The target is bacterial ribosome-binding factor A.

Target sequence: MSFRIQKVNSLIKEQIAEILTRELNLKSGVFLTIVKVDTTKDLRYTRIFISVFPEGDRKYVLTALKNEKINIQKILHNKLHLKIMPKVIFKLDTTEAEADKIEKILRKIKKEDK

Starting antibody Fv, with heavy (HC) and light (LC) chains each numbered sequentially: VH: EVQLVESGGGLVQPGGSLRLSCAASGFTFSEYFMSWVRQAPGKGLEWVSVISGLGQAAYADSVKGRFTISRHNSKNTLYLQMNSLRAEDTAVYYCARRRHRSIVWGQGTTVTVSS VL: DIVMTQSPSFLSASVGDRVTITCRASQGISNYLAWYQQKPGKAPKLLIYAASSLASGVPSRFSGSGSGTEFTLTISSLQPEDFATYYCQQFYSGPSLTFGQGTKLEIK

All structures and effects here come from comparing computed models of the complex, and none has been measured.

## Variant 1: HC Ser52Ile

HC Ser52, in CDR-H2, rests against target Phe31 on a β-strand. With isoleucine in its place, predicted binding is greatly reduced relative to the starting design.

The model cannot place the antibody reliably, so there are no new contacts to interpret. A greasy side chain might seem a good partner for phenylalanine, but the likely problem is that this spot lacks room for one larger than serine.

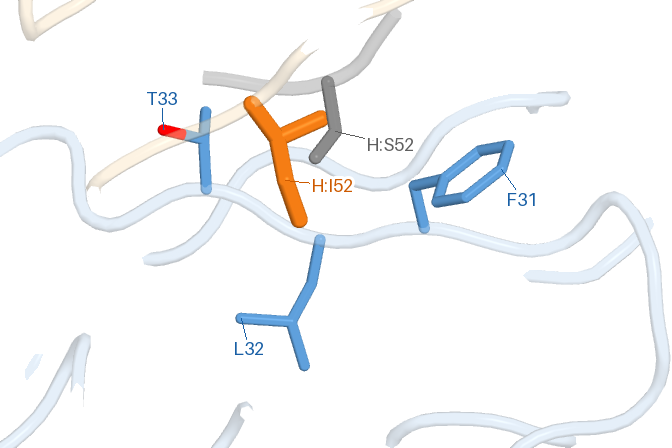
HC Ser52Ile near target Phe31, Leu32 and Thr33, with the old side chain in gray, the new one in orange and target residues in blue. Here and below, any dashes link polar atoms that lie close in one sampled model; the discussion ignores those that don't recur across predictions.

## Variant 2: HC Gly53Thr

The next residue, HC Gly53, hydrogen-bonds through its backbone to target Thr33. Threonine here is strongly disfavored by the calculation.

Again no trustworthy pose emerges. Glycine allows a close approach and backbone angles that other residues find difficult, and a β-branched side chain probably interferes with one or both.

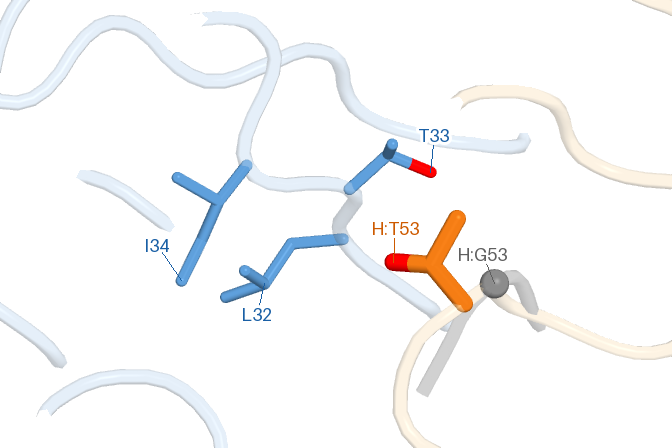
HC Gly53Thr beside target Leu32, Thr33 and Ile34.

## Variant 3: HC Ser30Ala + HC Arg99Phe

HC Ser30, in CDR-H1, only grazes target Thr33 and Ile34. HC Arg99, in CDR-H3, lies against target Val35 and Ser51 and forms salt bridges with Asp93 and Glu96. Predicted affinity is lower for the pair, so the starting design remains the running best.

HC Ala30 makes the same faint contacts as serine, while HC Phe99 merely leans on target Glu96. Losing a positive charge from an acidic patch is the more plausible cause, although neither substitution is tested alone.

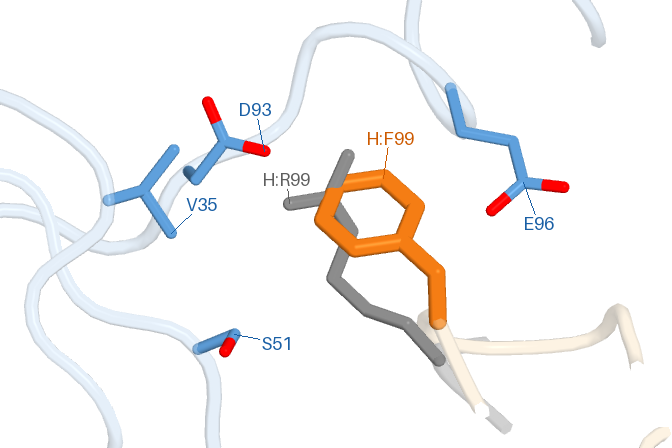
HC Arg99Phe with target Val35, Ser51, Asp93 and Glu96.

## Variant 4: HC His100Asn

HC His100, also in CDR-H3, makes only glancing contact with target Glu55 and Glu96. Predicted binding is improved with asparagine, and this variant becomes the running best.

HC Asn100 hydrogen-bonds to target Ser51 and to Asp93, including the latter's backbone. The compact amide, which can both donate and accept hydrogen bonds, seems to fit this polar site more easily than the histidine ring.

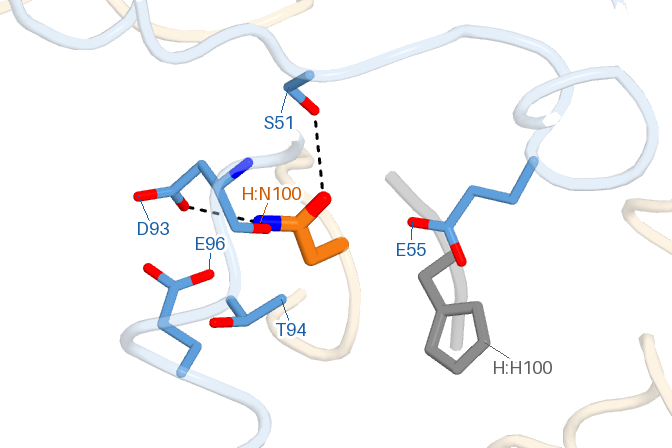
HC His100Asn among target Ser51, Glu55, Asp93, Thr94 and Glu96.

## Variant 5: HC Arg98Gln + LC Phe91Leu

HC Arg98 has no consistent contact with the target at this stage. LC Phe91, in CDR-L3, sits against target Glu55 and shares a main-chain hydrogen bond with it. Together the substitutions leave predicted binding essentially unchanged, and they are not kept.

HC Gln98 brushes target Phe53, and LC Leu91 brushes Glu55 and Gly56. The main-chain bond disappears, as does the bond from HC Asn100 to target Ser51. Either these contacts matter little or the two substitutions offset each other.

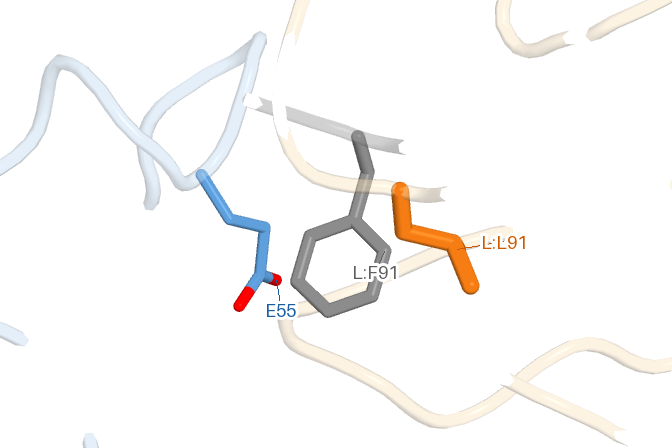
LC Phe91Leu next to target Glu55.

## Variant 6: LC Tyr49Phe

LC Tyr49 is a framework residue that hydrogen-bonds to target Glu55. Removing its hydroxyl is neither favored nor disfavored by the calculation, and tyrosine stays.

LC Phe49 has no lasting contact with the target. The lost bond is apparently worth little, perhaps because water can satisfy the glutamate about as well.

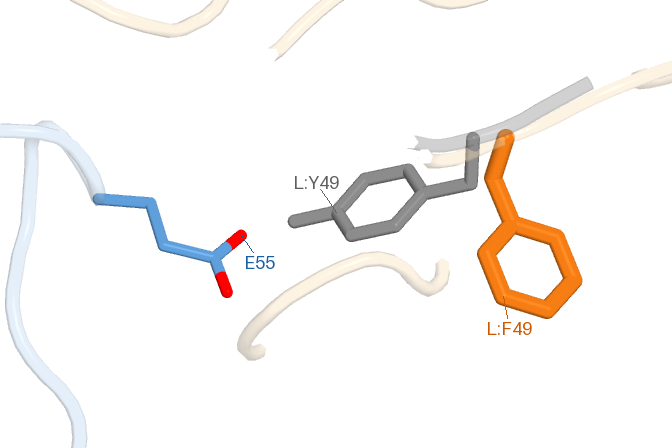
LC Tyr49Phe and target Glu55.

## Variant 7: HC Gly53Asp + LC Tyr32Lys

HC Gly53 supplies the backbone bond to target Thr33, while LC Tyr32, in CDR-L1, lies against the target loop at Glu55 and Gly56. The double variant is far less likely to bind, by the model, than the running best.

Its pose is too uncertain to show whether the lysine pairs with Glu55. The result echoes HC Gly53Thr and fits a need for glycine there, but the lost aromatic ring could also contribute.

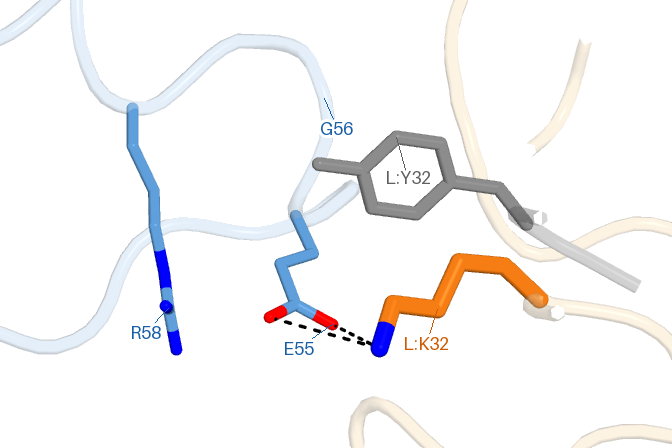
LC Tyr32Lys near target Glu55, Gly56 and Arg58.

## Variant 8: LC Tyr92Lys

LC Tyr92, in CDR-L3, rests on target Gly56. Lysine gives higher predicted affinity and joins HC Asn100 in the running best.

LC Lys92 makes a main-chain hydrogen bond with target Gly56. Elsewhere, HC Asn100 gives up its bond to target Ser51 and settles against Glu96. The lysine forms no salt bridge, so the gain may come from a flexible side chain letting the two backbones meet.

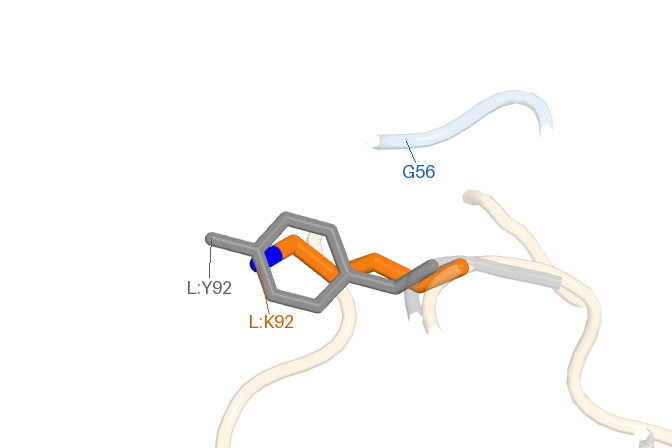
LC Tyr92Lys at target Gly56.

## Variant 9: HC Ser52Tyr

In the running best, HC Ser52 is only in light contact with target Phe31, Leu32 and Thr33. Predicted binding is sharply reduced with tyrosine.

The ring does lie against target Phe31 and Leu32, but CDR-H3 contacts change too. HC Arg99 moves against target Glu96 as HC Asn100 leaves it, and HC Arg101 pairs with target Glu55 while coming close to the like-charged Arg58. Taken with the isoleucine result, this suggests that bulk at position 52 disturbs how the whole antibody sits.

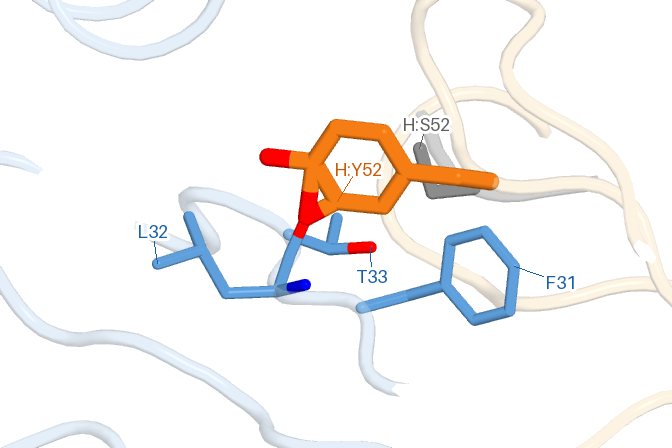
HC Ser52Tyr beside target Phe31, Leu32 and Thr33.

## Variant 10: HC Ser30Asn

HC Ser30 skims target Thr33 and Ile34. Predicted affinity is about the same with asparagine, so serine is retained.

HC Asn30 adds just a faint contact with target Lys13, as might be expected at the rim of an interface. HC Asn100 and Arg101 both come away from target Glu96, and Arg101 loses its salt bridge to Asp100, with no evident net cost.

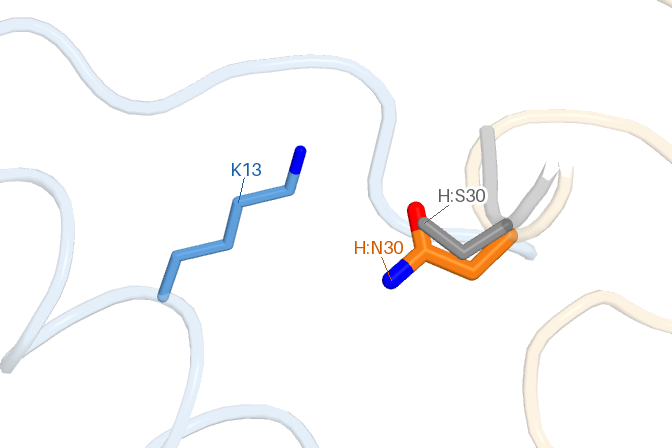
HC Ser30Asn near target Lys13.

## Variant 11: HC Arg101Ser + HC Ser102Arg

These substitutions move an arginine one step along CDR-H3. HC Arg101 lies against target Glu96 and forms salt bridges with Asp100 and Glu103, all on one helix, while HC Ser102 now hardly reaches Glu96. The swap is favored by the calculation and both substitutions enter the running best.

HC Arg102 lies along target Glu96, hydrogen-bonds to its backbone and takes over the salt bridge to Asp100. HC Ser101 bonds through its backbone to target Glu55. HC Arg99 gains a salt bridge to Glu96, and LC Tyr49 switches its hydrogen bond from Glu55 to Asp100, though HC Asn100 no longer rests on Glu96. Net charge is the same, so better placement is the likely explanation, with the credit belonging to the pair.

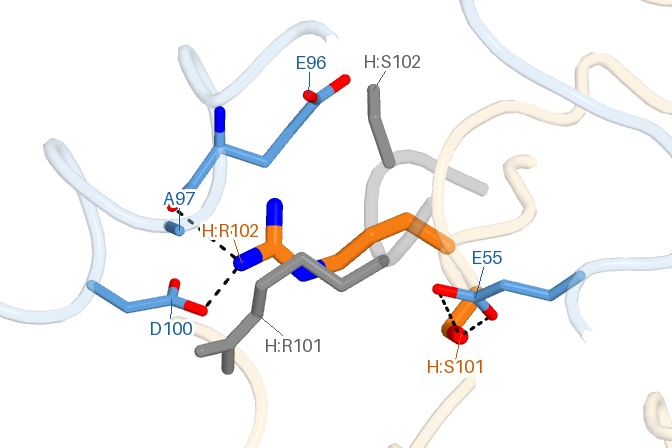
HC Arg101Ser + HC Ser102Arg with target Glu55, Glu96, Ala97 and Asp100, the old binder overlaid on the new pose.

## Variant 12: LC Leu54Pro

LC Leu54, in CDR-L2, leans on target Arg107, farther along the same helix. Proline leaves predicted binding more or less unchanged and is not adopted.

LC Pro54 keeps only a slight contact with Arg107, which suggests that this peripheral packing contributes little.

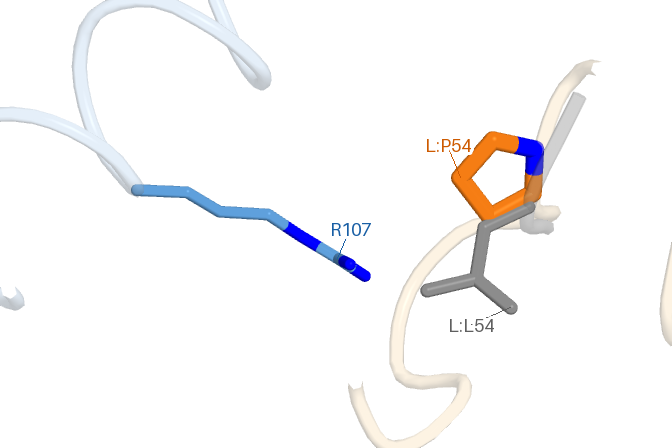
LC Leu54Pro next to target Arg107.

## Variant 13: LC Tyr32Gly

The ring of LC Tyr32 covers target Glu55 and Gly56. With glycine there, the antibody is less likely to bind, by the model.

LC Gly32 makes no persistent contact, and target Glu96 loses both its salt bridge with HC Arg99 and a hydrogen bond with HC Asn100. The tyrosine probably supplies useful surface against the target loop and may also help hold CDR-H3 in position.

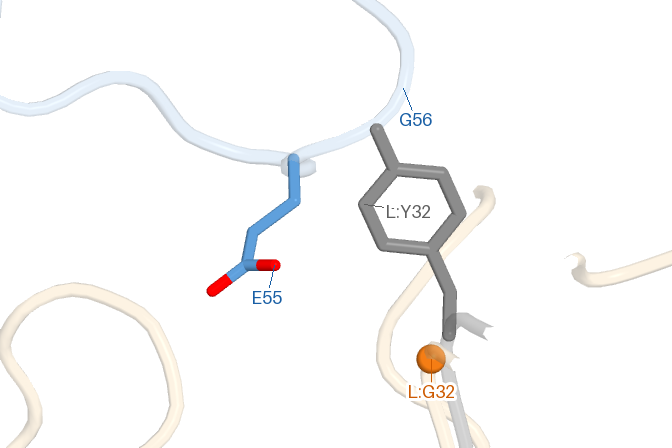
LC Tyr32Gly at target Glu55 and Gly56.

## Variant 14: HC Asn100Trp

HC Asn100 now hydrogen-bonds to target Asp93 and Glu96. Tryptophan lowers predicted affinity, so the running best stands.

HC Trp100 presses against target Glu55, Arg58 and Glu96 and makes a backbone bond to Glu55, while HC Ser101 loses its own. LC Tyr32 gains a hydrogen bond to target Arg58. Despite these contacts, a large, mostly nonpolar ring seems poorly suited to such charged surroundings.

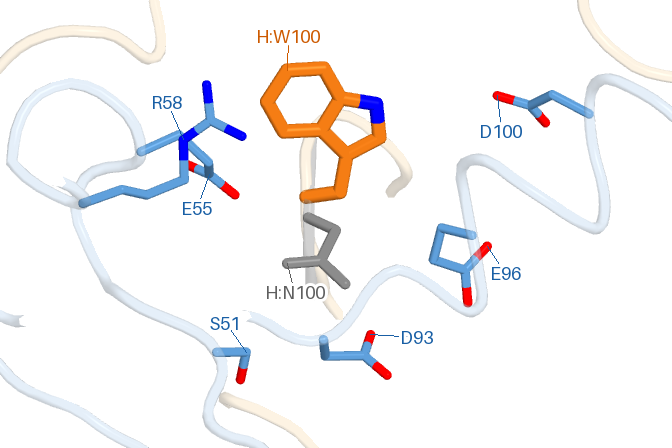
HC Asn100Trp among target Ser51, Glu55, Arg58, Asp93, Glu96 and Asp100.

## Variant 15: HC Asn100Gly

Glycine removes the HC Asn100 side chain that faces target Asp93 and Glu96. Predicted binding is roughly unchanged, and asparagine stays in the running best.

The hydrogen bonds rearrange: the HC Gly100 backbone bonds to target Glu55, HC Ser101 turns from Glu55 to Glu96, and LC Tyr32 bonds to target Arg58. This seems to make up for the lost asparagine bonds and for the broken salt bridges from HC Arg99 to Glu96 and HC Arg102 to Asp100. Across histidine, asparagine, tryptophan and glycine, small size appears to matter more than any particular bond.

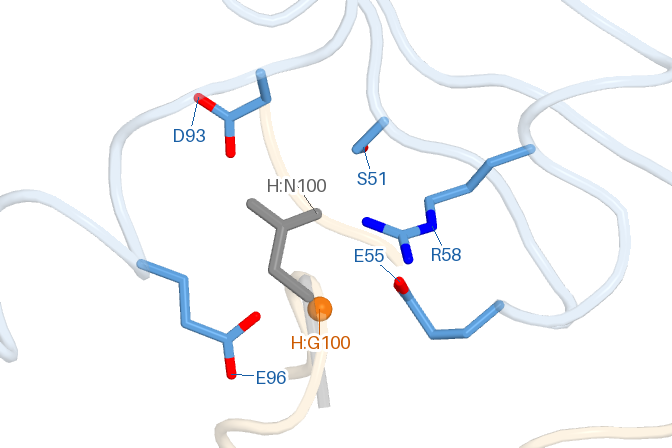
HC Asn100Gly among target Ser51, Glu55, Arg58, Asp93 and Glu96.

## Variant 16: HC Glu31Pro

HC Glu31, in CDR-H1, forms a salt bridge with target Lys13 and rests against Val35. Proline is heavily disfavored by the calculation.

HC Pro31 keeps the Val35 contact but cannot pair with the lysine. The missing salt bridge is a likely cause, though proline may also strain the loop, and this variant cannot separate the two effects.

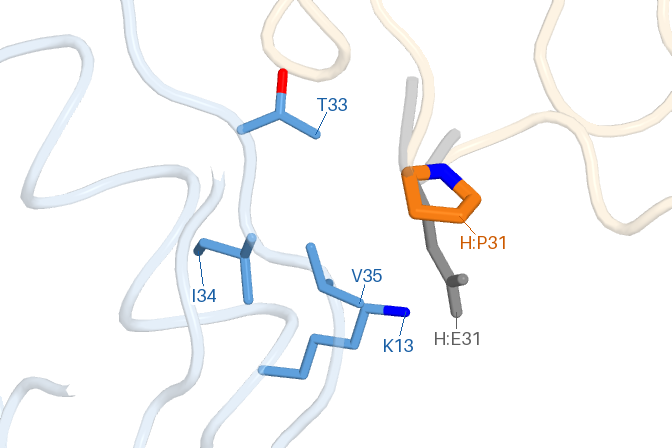
HC Glu31Pro with target Lys13, Thr33, Ile34 and Val35.

## The best design and what the target wants

The best design overall is variant 11, carrying HC His100Asn + HC Arg101Ser + HC Ser102Arg + LC Tyr92Lys. Its predicted binding is much improved over the start, and the model is confident of its interface.

Final sequence: VH: EVQLVESGGGLVQPGGSLRLSCAASGFTFSEYFMSWVRQAPGKGLEWVSVISGLGQAAYADSVKGRFTISRHNSKNTLYLQMNSLRAEDTAVYYCARRRNSRIVWGQGTTVTVSS VL: DIVMTQSPSFLSASVGDRVTITCRASQGISNYLAWYQQKPGKAPKLLIYAASSLASGVPSRFSGSGSGTEFTLTISSLQPEDFATYYCQQFKSGPSLTFGQGTKLEIK

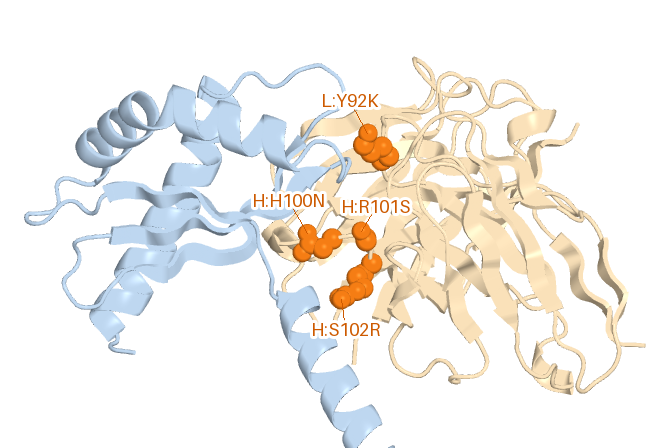
The whole final complex, with the target in pale blue, the binder in pale orange and the side chains that differ from the start as orange spheres.

On the target's strands, the predictions favor a close fit. HC Phe33 spans target Phe31 to Thr33 and Ser51 to Phe53, supported by HC Val50, Leu54, Gln56 and Ala58 and LC Leu97, although none of these was varied. Beside them, the model prefers a small serine at HC 52, glycine at HC 53, and HC Glu31 opposite target Lys13.

At the acidic patch of target Asp93, Glu96 and Asp100, the predictions favor arginines at HC 99 and 102, with small residues between them: asparagine or glycine at 100, and serine at 101 as part of the swap. At the target's Glu55–Gly56 loop, they favor the ring of LC Tyr32 and a lysine at LC 92 whose backbone meets Gly56.

The changes to avoid, by the model, are added bulk at HC 52 or 53, a large ring at HC 100, proline at HC 31, removal of the LC Tyr32 side chain and probably loss of the charge at HC 99. The substitutions tried singly at HC 30, LC 49 and LC 54 make little predicted difference.